Our starting design is an antibody Fv set against an MJ0042 family finger-like domain-containing protein from Actinomycetes, possibly just one domain of it. Every structure and outcome here comes from a prediction model, and nothing has been measured in an assay.

The target: MDPTGDNPTRDPVAHGYQEAYQDGNALAGPLAEIFAVDVTAAVSRCAHCRSEGPVAGLRVYGRATALVARCPHCDGVVLRLVRAPDTAWLDMSGSLALAVPLGRA

The starting Fv: VH: EVQLQESGPSLVKPSQTLSLTCSVTGDSITRNKWNWIRKFPGNKLEYMGYIDEYGDTFYNPSLESRISITRDTSKNQYYLQLNSVTTEDTATYFCARFDYRDLNLYWGQGTTLTVSS VL: QAVVTQESALTTSPGETVTLTCRSSTGAVTERNGANWVQEKPDHLFTGLIGGTSNRAPGVPARFSGSLIGDKAALTITGAQTEDEAIYFCALKYDGQWVFGGGTKLTVL

The predicted pose of the binder on its target:
């Protein structure tokens, strides 16, 4: 059984020269292609350590086509985003929940 | 119980490549973060880098031109390669798991490697 | 790069409480630094004691506790035992990487 088939979010992301991480605001553009609302203010719950915080507070590593967002508490991967020409793959297996603010009330 | 065991040569000549293996039992290397750390004579510890649950790597900037960390998930092993070694790379090398749930480091037994002509 | 500083040596007696400290050159140690404490006994026997400032690893005796005290991380041994004689290293996390202190040699007499 091969459950990982063609999911590119499971392929290793090569980190080149050591880069300082960016905060989760670096995800705003890429995530705007996926979500209608600004999810960088959304609260994520880390599947590894259960710590909660805004997506903007995640530590983001990688390049524009392959981004890895890590929990600031435990360093586990919370979100992993791989962008192909016609498809964005968002791995959220490191997130237990995402509390997204709704724009209307 | 998670067990980590380092293996490889104990002696390497200057300018050659150091290669070490960490064999892991009791946990899958597709979970958590897997580190290499070395201890120099005189009680100085240096963090070298990691390979994570996805196979992504991160290296100490001081070593980035020379270091490579890889894995083989079918063998549940991860590896250290350090190119162009000098006598200053003589140290005891440890593999270590960082557990995301309890935030602890779990250390291997260590293996001493001497760089000498 | 950040420098992590520990006492070079401390002496205590069986039954006494002793506190080892871990200071960061960049400022106050916080939970984000994930202070990690490791015990070294002869022949490079490294045992992880505490992670994430205060999380005791499985099997580690309850006399070991971790905390933040003032601007530093601290390892407290409440009721030291003779077998606690060892070198204790702390590690602080910066930008996803660990920086180790120079270690504290604890003597129990």
């Amino acid at each position: 059984m091969d459950p990982t088939g063609d999911n590119p979010t499971r392929d290793p992301v090569a980190h080149g020269y050591q880069e300082a991480y960016q905060d989760g605001n670096a995800l705003a553009g890429p995530l705007a292609e996926i979500f209608a609302v600004d999810v960088t203010a959304a609260v994520s719950r880390c599947a590894h350590c259960r710590s909660e915080g805004p997506v903007a507070g995640l530590r983001v590593y990688g390049r524009a086509t392959a981004l890895v967002a890590r929990c600031p508490h435990c360093d586990g991967v919370v979100l992993r985003l791989v962008r192909a020409p016609d498809t964005a793959w968002l791995d959220m297996s490191g997130s237990l929940a995402l509390a997204v603010p709704l724009g209307r009330a | 119980e998670v067990q980590l065991q380092e293996s490889g040569p104990s002696l390497v000549k200057p300018s050659q490549t150091l290669s070490l293996t960490c064999s892991v039992t009791g946990d899958s290397i597709t979970r958590n973060k897997w580190n290499w750390i070395r201890k120099f004579p005189g009680n100085k510890l240096e963090y070298m880098g990691y390979i994570d649950e996805y196979g992504d790597t991160f290296y100490n900037p001081s070593l980035e031109s020379r270091i490579s960390i890889t894995r083989d998930t079918s063998k549940n092993q991860y590896y250290l390669q350090l190119n162009s070694v000098t006598t200053e790379d003589t140290a005891t090398y440890f593999c270590a798991r960082f557990d995301y749930r309890d935030l602890n480091l779990y250390w291997g037994q260590g293996t001493t490697l001497t760089v000498s002509s | 790069q950040a420098v992590v500083t520990q006492e070079s040596a401390l002496t205590t007696s069986p039954g006494e409480t002793v506190t080892l400290t871990c200071r960061s050159s960049t400022g106050a140690v916080t939970e984000r630094n994930g202070a990690n404490w490791v015990q070294e006994k002869p022949d490079h026997l490294f045992t992880g004691l505490i992670g994430g400032t205060s999380n005791r690893a499985p099997g580690v005796p309850a006399r070991f506790s971790g905390s933040l005290i003032g601007d530093k991380a601290a390892l407290t041994i409440t009721g030291a035992q003779t077998e606690d004689e060892a070198i204790y290293f702390c590690a602080l996390k910066y930008d996803g990487q660990w920086v180790f202190g120079g270690g504290t040699k604890l003597t129990v007499l």

Numbering runs sequentially along each chain. Antibody residues are marked VH or VL, and unmarked ones are the target's.

VH makes most of the contacts. Its CDR-H2 lies against the strands carrying R70 and R80, with VH D52 forming a salt bridge to R70. CDR-H1 reaches D75, and CDR-H3 covers the loop from H73 to G76. VL sits at the edge, touching P72 and Y21. Each variant is compared with the parent sequence, the best design up to that point.

## Variant 1: VH K33F

We begin in CDR-H1, where VH K33 rests against D75 and forms a salt bridge with it, while lying near the like charge of R70. The replacement is phenylalanine.

The calculation disfavors it, and cannot place the antibody with confidence. Losing the salt bridge probably costs more than is gained by removing the repulsion.

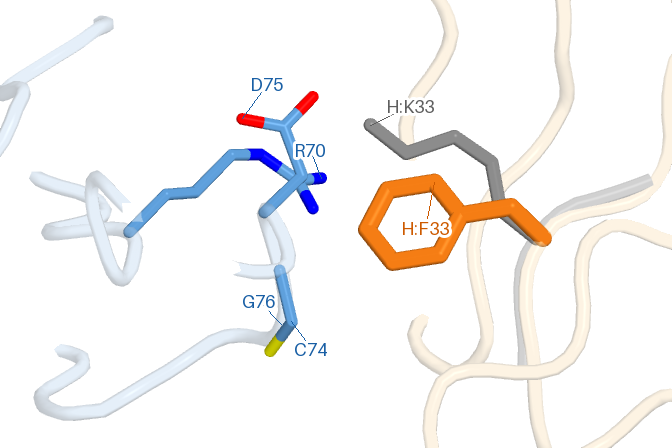
VH K33F near R70 and D75, overlaid on the parent pose, with the old side chain gray, the new one orange and target residues blue. Throughout, dashed lines are the polar contacts of just the one model drawn; the text goes by what most predictions agree on, which may be fewer bonds.

## Variant 2: VH G55P, VL R32Y and VL G96D

VH G55 grazes P12. VL R32 lies against P72, near the like charge of R59, and VL G96 brushes R59, Y61 and D75.

The modelled interface deteriorates, and no reliable pose emerges. Proline could strain the CDR-H2 turn, or aspartate could repel D75, but we cannot separate the three replacements.

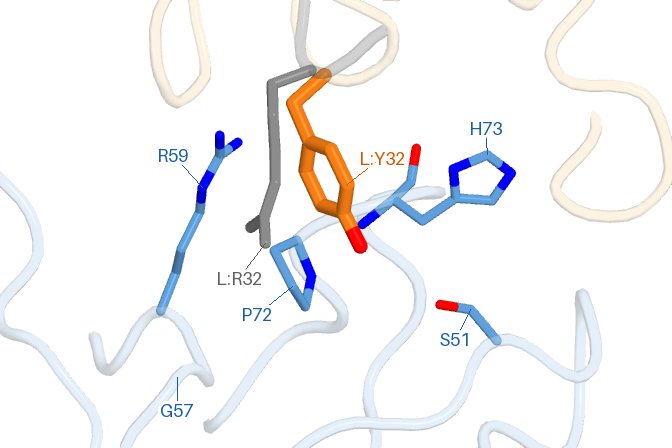
VL R32Y near R59, P72 and H73, overlaid on the parent pose.

## Variant 3: VH F98M

In CDR-H3, VH F98 makes only slight contact with C74. Methionine trades its rigid ring for a flexible chain.

This is predicted to destabilize the complex, leaving the pose uncertain. So light a contact hardly explains that; perhaps the ring supports its own loop.

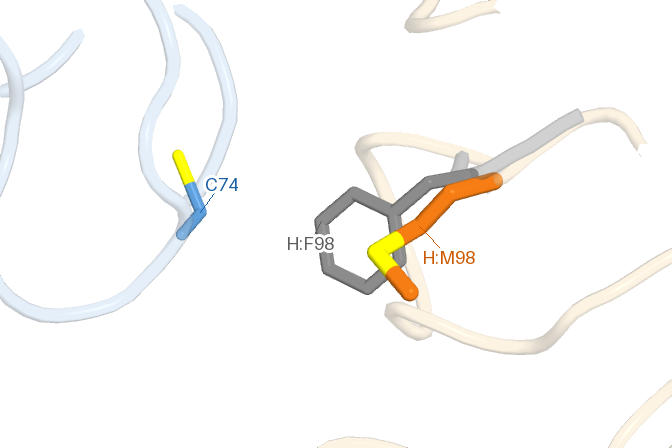
VH F98M beside C74, overlaid on the parent pose.

## Variant 4: VH Y54A

VH Y54, in CDR-H2, nestles against T9, R10, V77 and R80 and hydrogen bonds to D91 and S93. Alanine cuts it back to a methyl group.

The variant is disfavored, with no dependable docking. Most likely the ring and its hydroxyl anchor this part of the interface, and alanine can stand in for neither.

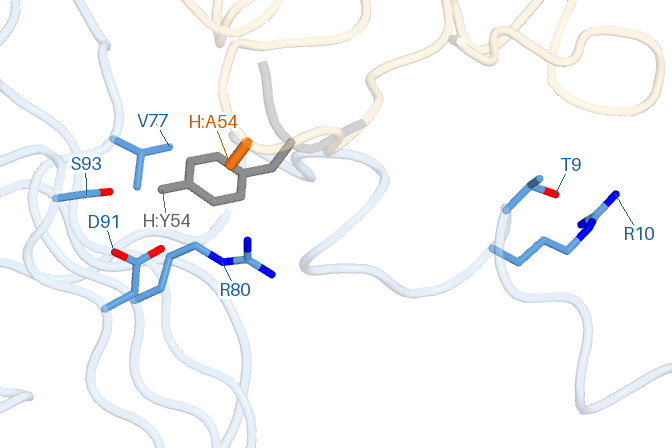
VH Y54A with V77, R80, D91 and S93.

## Variant 5: VL K93E

Now we reverse a charge in CDR-L3, where VL K93 skims H73, C74 and D75.

The modelled interface deteriorates, and the placement becomes doubtful. Charge acts at a distance, so even here a glutamate may be repelled by D75.

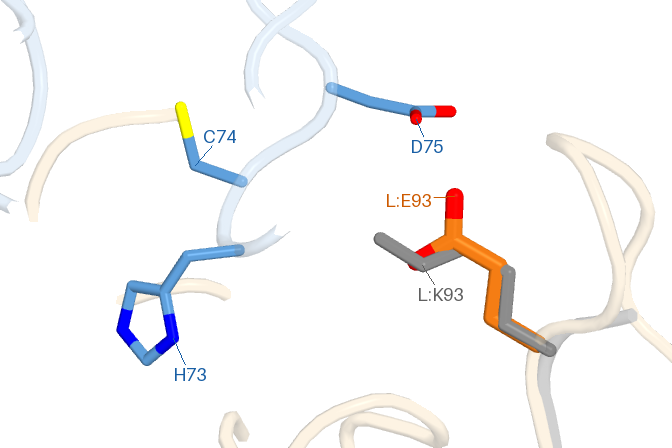
VL K93E near H73, C74 and D75, overlaid on the parent pose.

## Variant 6: VH Y59K, VH F98V and VH R101K

VH Y59 has no consistent partner on the target, while VH F98 and VH R101 lightly touch C74 and H48, respectively.

Together these replacements are predicted to destabilize the complex, and no trustworthy pose results. The contacts offer little explanation. Losing the VH F98 ring again is suggestive, but either lysine could contribute.

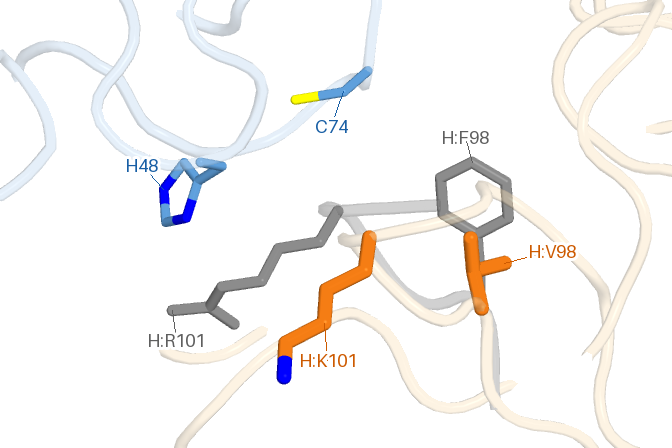
VH R101K and VH F98V near H48 and C74, overlaid on the parent pose.

## Variant 7: VH Y50E, VH R101L and VL D95N

VH Y50 leans on R70, VH R101 grazes H48, and VL D95 sits against Y21. Each replacement alters a charge.

The calculation disfavors the set and settles on no clear pose. We might expect glutamate to pair with R70, but any such benefit is not enough in this company.

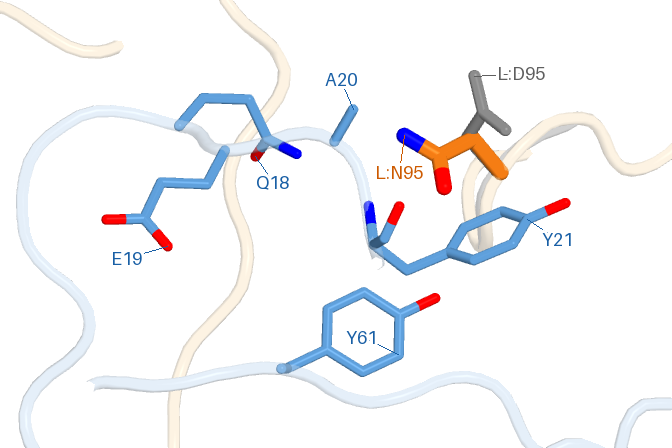
VL D95N near Y21 and Y61, overlaid on the parent pose.

## Variant 8: VH K33D

We return to VH K33, bridged to D75 and close to R70. Aspartate reverses its charge toward both.

This is predicted to destabilize the complex, whose arrangement is now unclear. Since phenylalanine fares poorly too, pairing with D75 seems to matter more than accommodating R70.

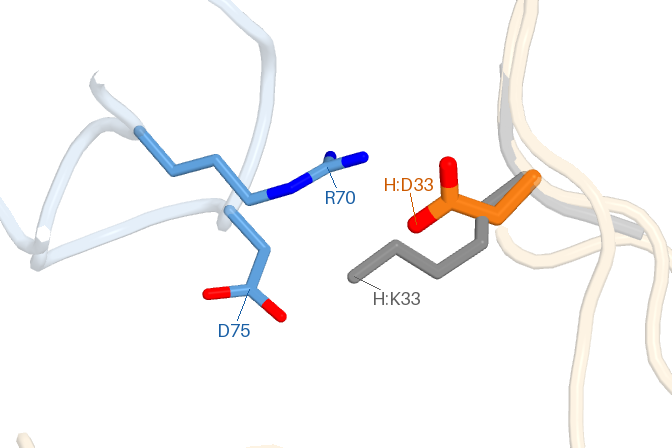
VH K33D near R70 and D75, overlaid on the parent pose.

## Variant 9: VH Y100G

VH Y100 spreads across H48, C74, D75 and G76. Glycine removes the side chain altogether.

The modelled interface deteriorates, with no convincing pose. The flat ring presumably covers these loops well, and glycine may also loosen CDR-H3.

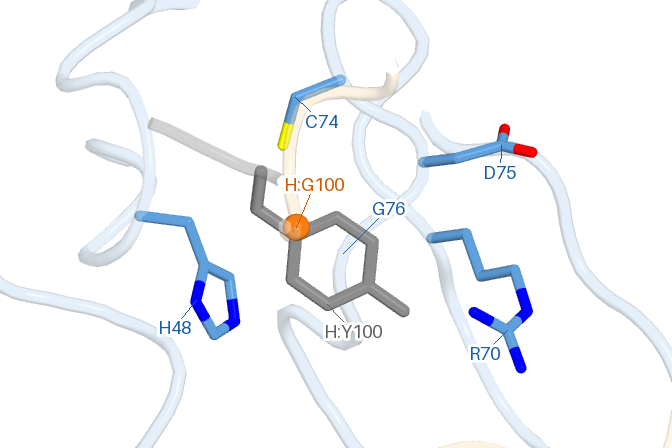
VH Y100G near H48, C74, D75 and G76, overlaid on the parent pose.

## Variant 10: VH D56Y

VH D56 forms a salt bridge with R80, touches V13 and hydrogen bonds to its backbone. Tyrosine exchanges the charge for a large ring.

The calculation favors it, and this becomes the parent sequence. The pose shifts: VH Y56 lies against D11, V68, V77 and R80, and hydrogen bonds to R80. VH K33 fits less closely against D75, and VH E64 leaves Y17. Covering the nonpolar valines plausibly outweighs these losses and the salt bridge.

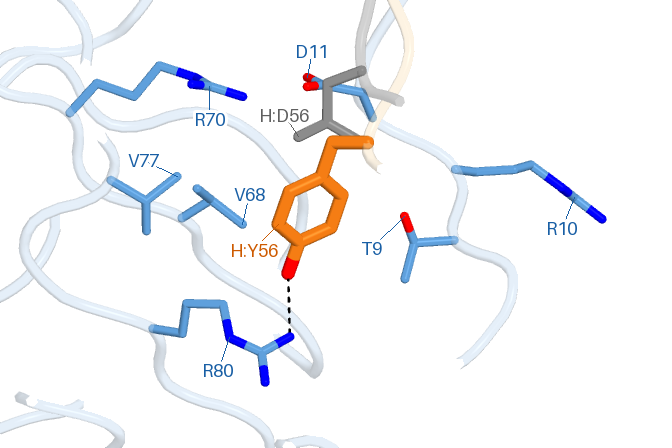
VH D56Y with D11, V68, V77 and R80.

## Variant 11: VH Y56V

Next, valine replaces that tyrosine, which contacts D11, V68 and V77 and hydrogen bonds to R80.

The modelled interface deteriorates sharply, and the pose can no longer be trusted. Valine is nonpolar but may be too short to reach across this patch, and its side chain offers no hydrogen bond to compensate.

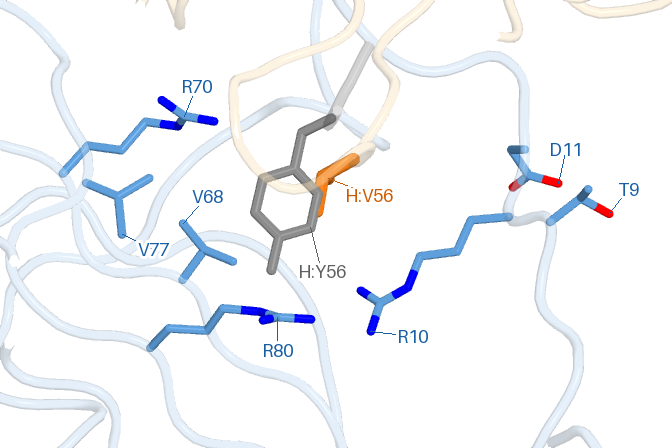
VH Y56V with D11, V68, V77 and R80.

## Variant 12: VH Y50S

In the current pose, VH Y50 only brushes D11 and R70. Serine keeps a hydroxyl on a much smaller side chain.

This is predicted to stabilize the complex, so we carry it forward. The serine makes no lasting contact itself. However, VH F58 now meets R70, VL R32 regains P72, and VH K33 is no longer close to R70. Removing bulk without adding charge may let the neighbors settle.

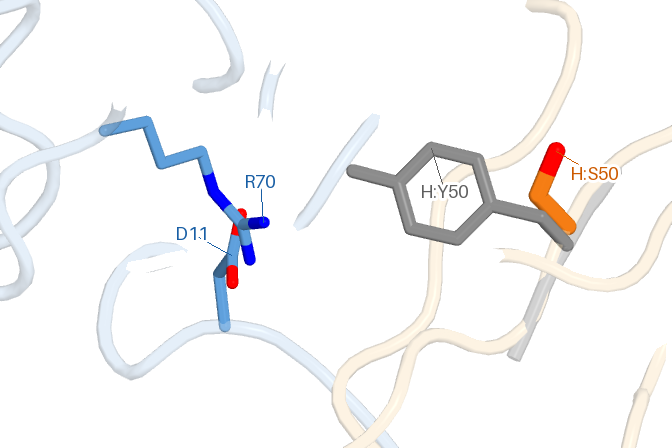
VH Y50S near D11 and R70.

## Variant 13: VL G96R

VL G96 has only glancing contact with R59 and D75. Arginine adds a long, positive side chain.

The modelled interface improves, giving us a new parent sequence. VL R96 lies along Y61 and D75, and VL D95 gains a hydrogen bond to Y61. There are costs: VL R96 and VH K33 are both near R70, VH F58 leaves R70, and VL K93 loses a salt bridge it had by now formed with D75. Filling the space beside Y61 apparently outweighs them.

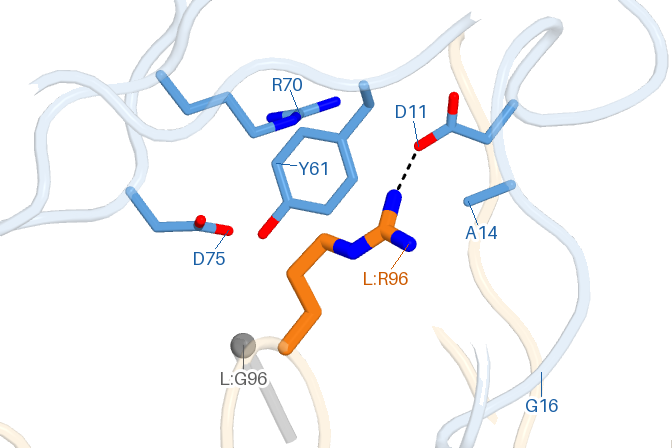
VL G96R with Y61, R70 and D75.

## Variant 14: VH Y56I, VL R32M and VL T53I

VH Y56 now contacts P12, V68 and R80, still hydrogen bonding to R80. VL R32 is near the like charge of R59, and VL T53 has no regular target contact.

The combination is favored by the calculation, and all three replacements enter the parent sequence. VH I56 fits against Y17 and V68, VL M32 rests on P72 without repelling R59, and VL I53 stays clear of the target. Isoleucine may reach where valine cannot, but the background has changed too, and no single replacement can take the credit.

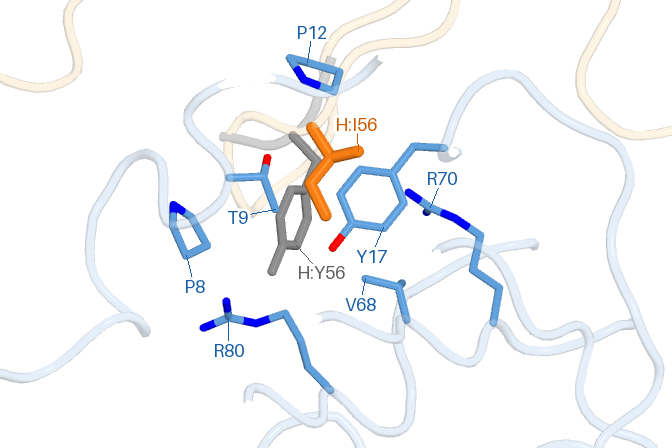
VH Y56I with P12, Y17, V68 and R80.

## Variant 15: VH E53F

VH E53 hydrogen bonds to H48 and to the backbone of V77, and also lies against V77. Phenylalanine is bulkier and nonpolar.

It is predicted to destabilize the complex severely, with no credible pose. The likely reason is that the ring cannot accept those hydrogen bonds and may crowd the site.

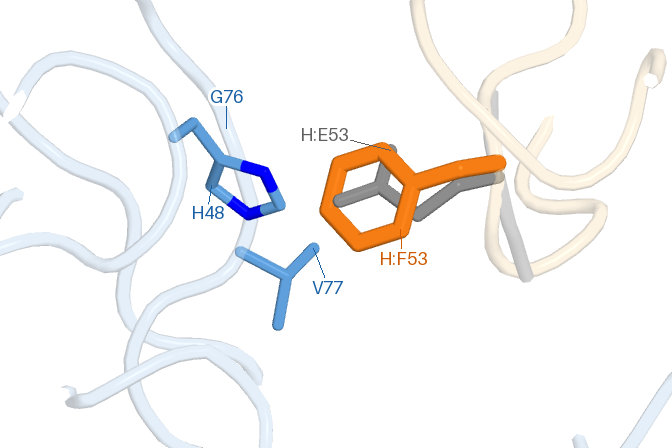
VH E53F near H48, G76 and V77, overlaid on the parent pose.

## Variant 16: VH I56K, VH F58S and VH R101F

VH I56 contacts Y17 and V68, VH F58 lies on Q18, and VH R101 touches R50 despite their like charges.

The calculation strongly disfavors this variant and finds no secure placement. Lysine on a nonpolar patch near R70 and R80 is one suspect and the lost VH F58 ring another, though the effects cannot be disentangled.

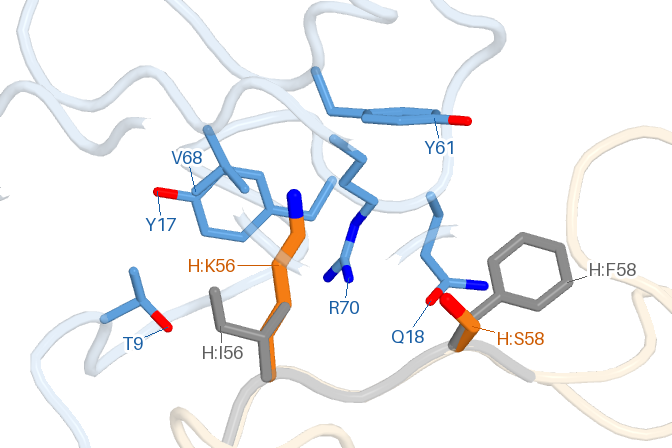
VH I56K and VH F58S near Y17, Q18, V68 and R70, overlaid on the parent pose.

## What the target asks of a binder

The best design overall is variant 14, which differs from the start by VH Y50S, VH D56I, VL R32M, VL T53I and VL G96R. The calculation favors it over the start by a wide margin and models its interface confidently.

Its sequence: VH: EVQLQESGPSLVKPSQTLSLTCSVTGDSITRNKWNWIRKFPGNKLEYMGSIDEYGITFYNPSLESRISITRDTSKNQYYLQLNSVTTEDTATYFCARFDYRDLNLYWGQGTTLTVSS VL: QAVVTQESALTTSPGETVTLTCRSSTGAVTEMNGANWVQEKPDHLFTGLIGGISNRAPGVPARFSGSLIGDKAALTITGAQTEDEAIYFCALKYDRQWVFGGGTKLTVL

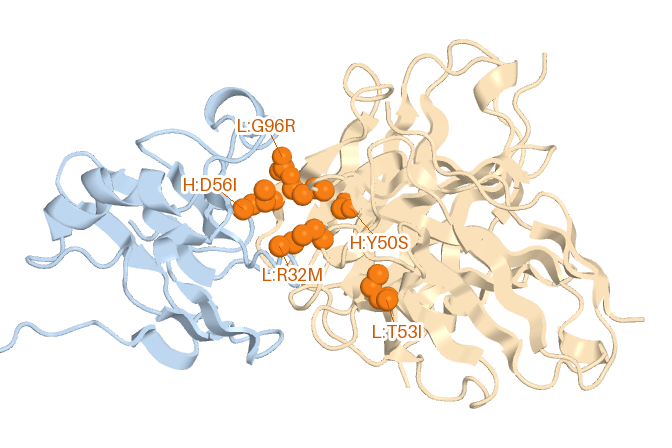
The final complex, with the target pale blue, the Fv pale orange and side chains that differ from the start as orange spheres.

The predictions favor keeping a polar core: a positive VH K33 for D75, a hydrogen bond acceptor at VH E53 for H48 and the V77 backbone, and the tyrosine VH Y54 for V77, R80, D91 and S93. The salt bridge from VH D52 to R70 persists, though it is never tested. Over the C74 loop they favor the ring of VH Y100, with VH F98 retained nearby.

Around that core, they favor a small neutral residue at VH 50, a sizeable uncharged one at VH 56 to cover V68, and arginine at VL 96, which finally lies against Y61 and hydrogen bonds to the backbone of Y17 and E19. Methionine at VL 32 fits against P72, but is supported only in combination.

By these predictions, we should avoid acidic residues facing D75, stripping the anchoring tyrosines, a side chain as short as valine at VH 56, and a nonpolar ring in place of the hydrogen bonds of VH E53.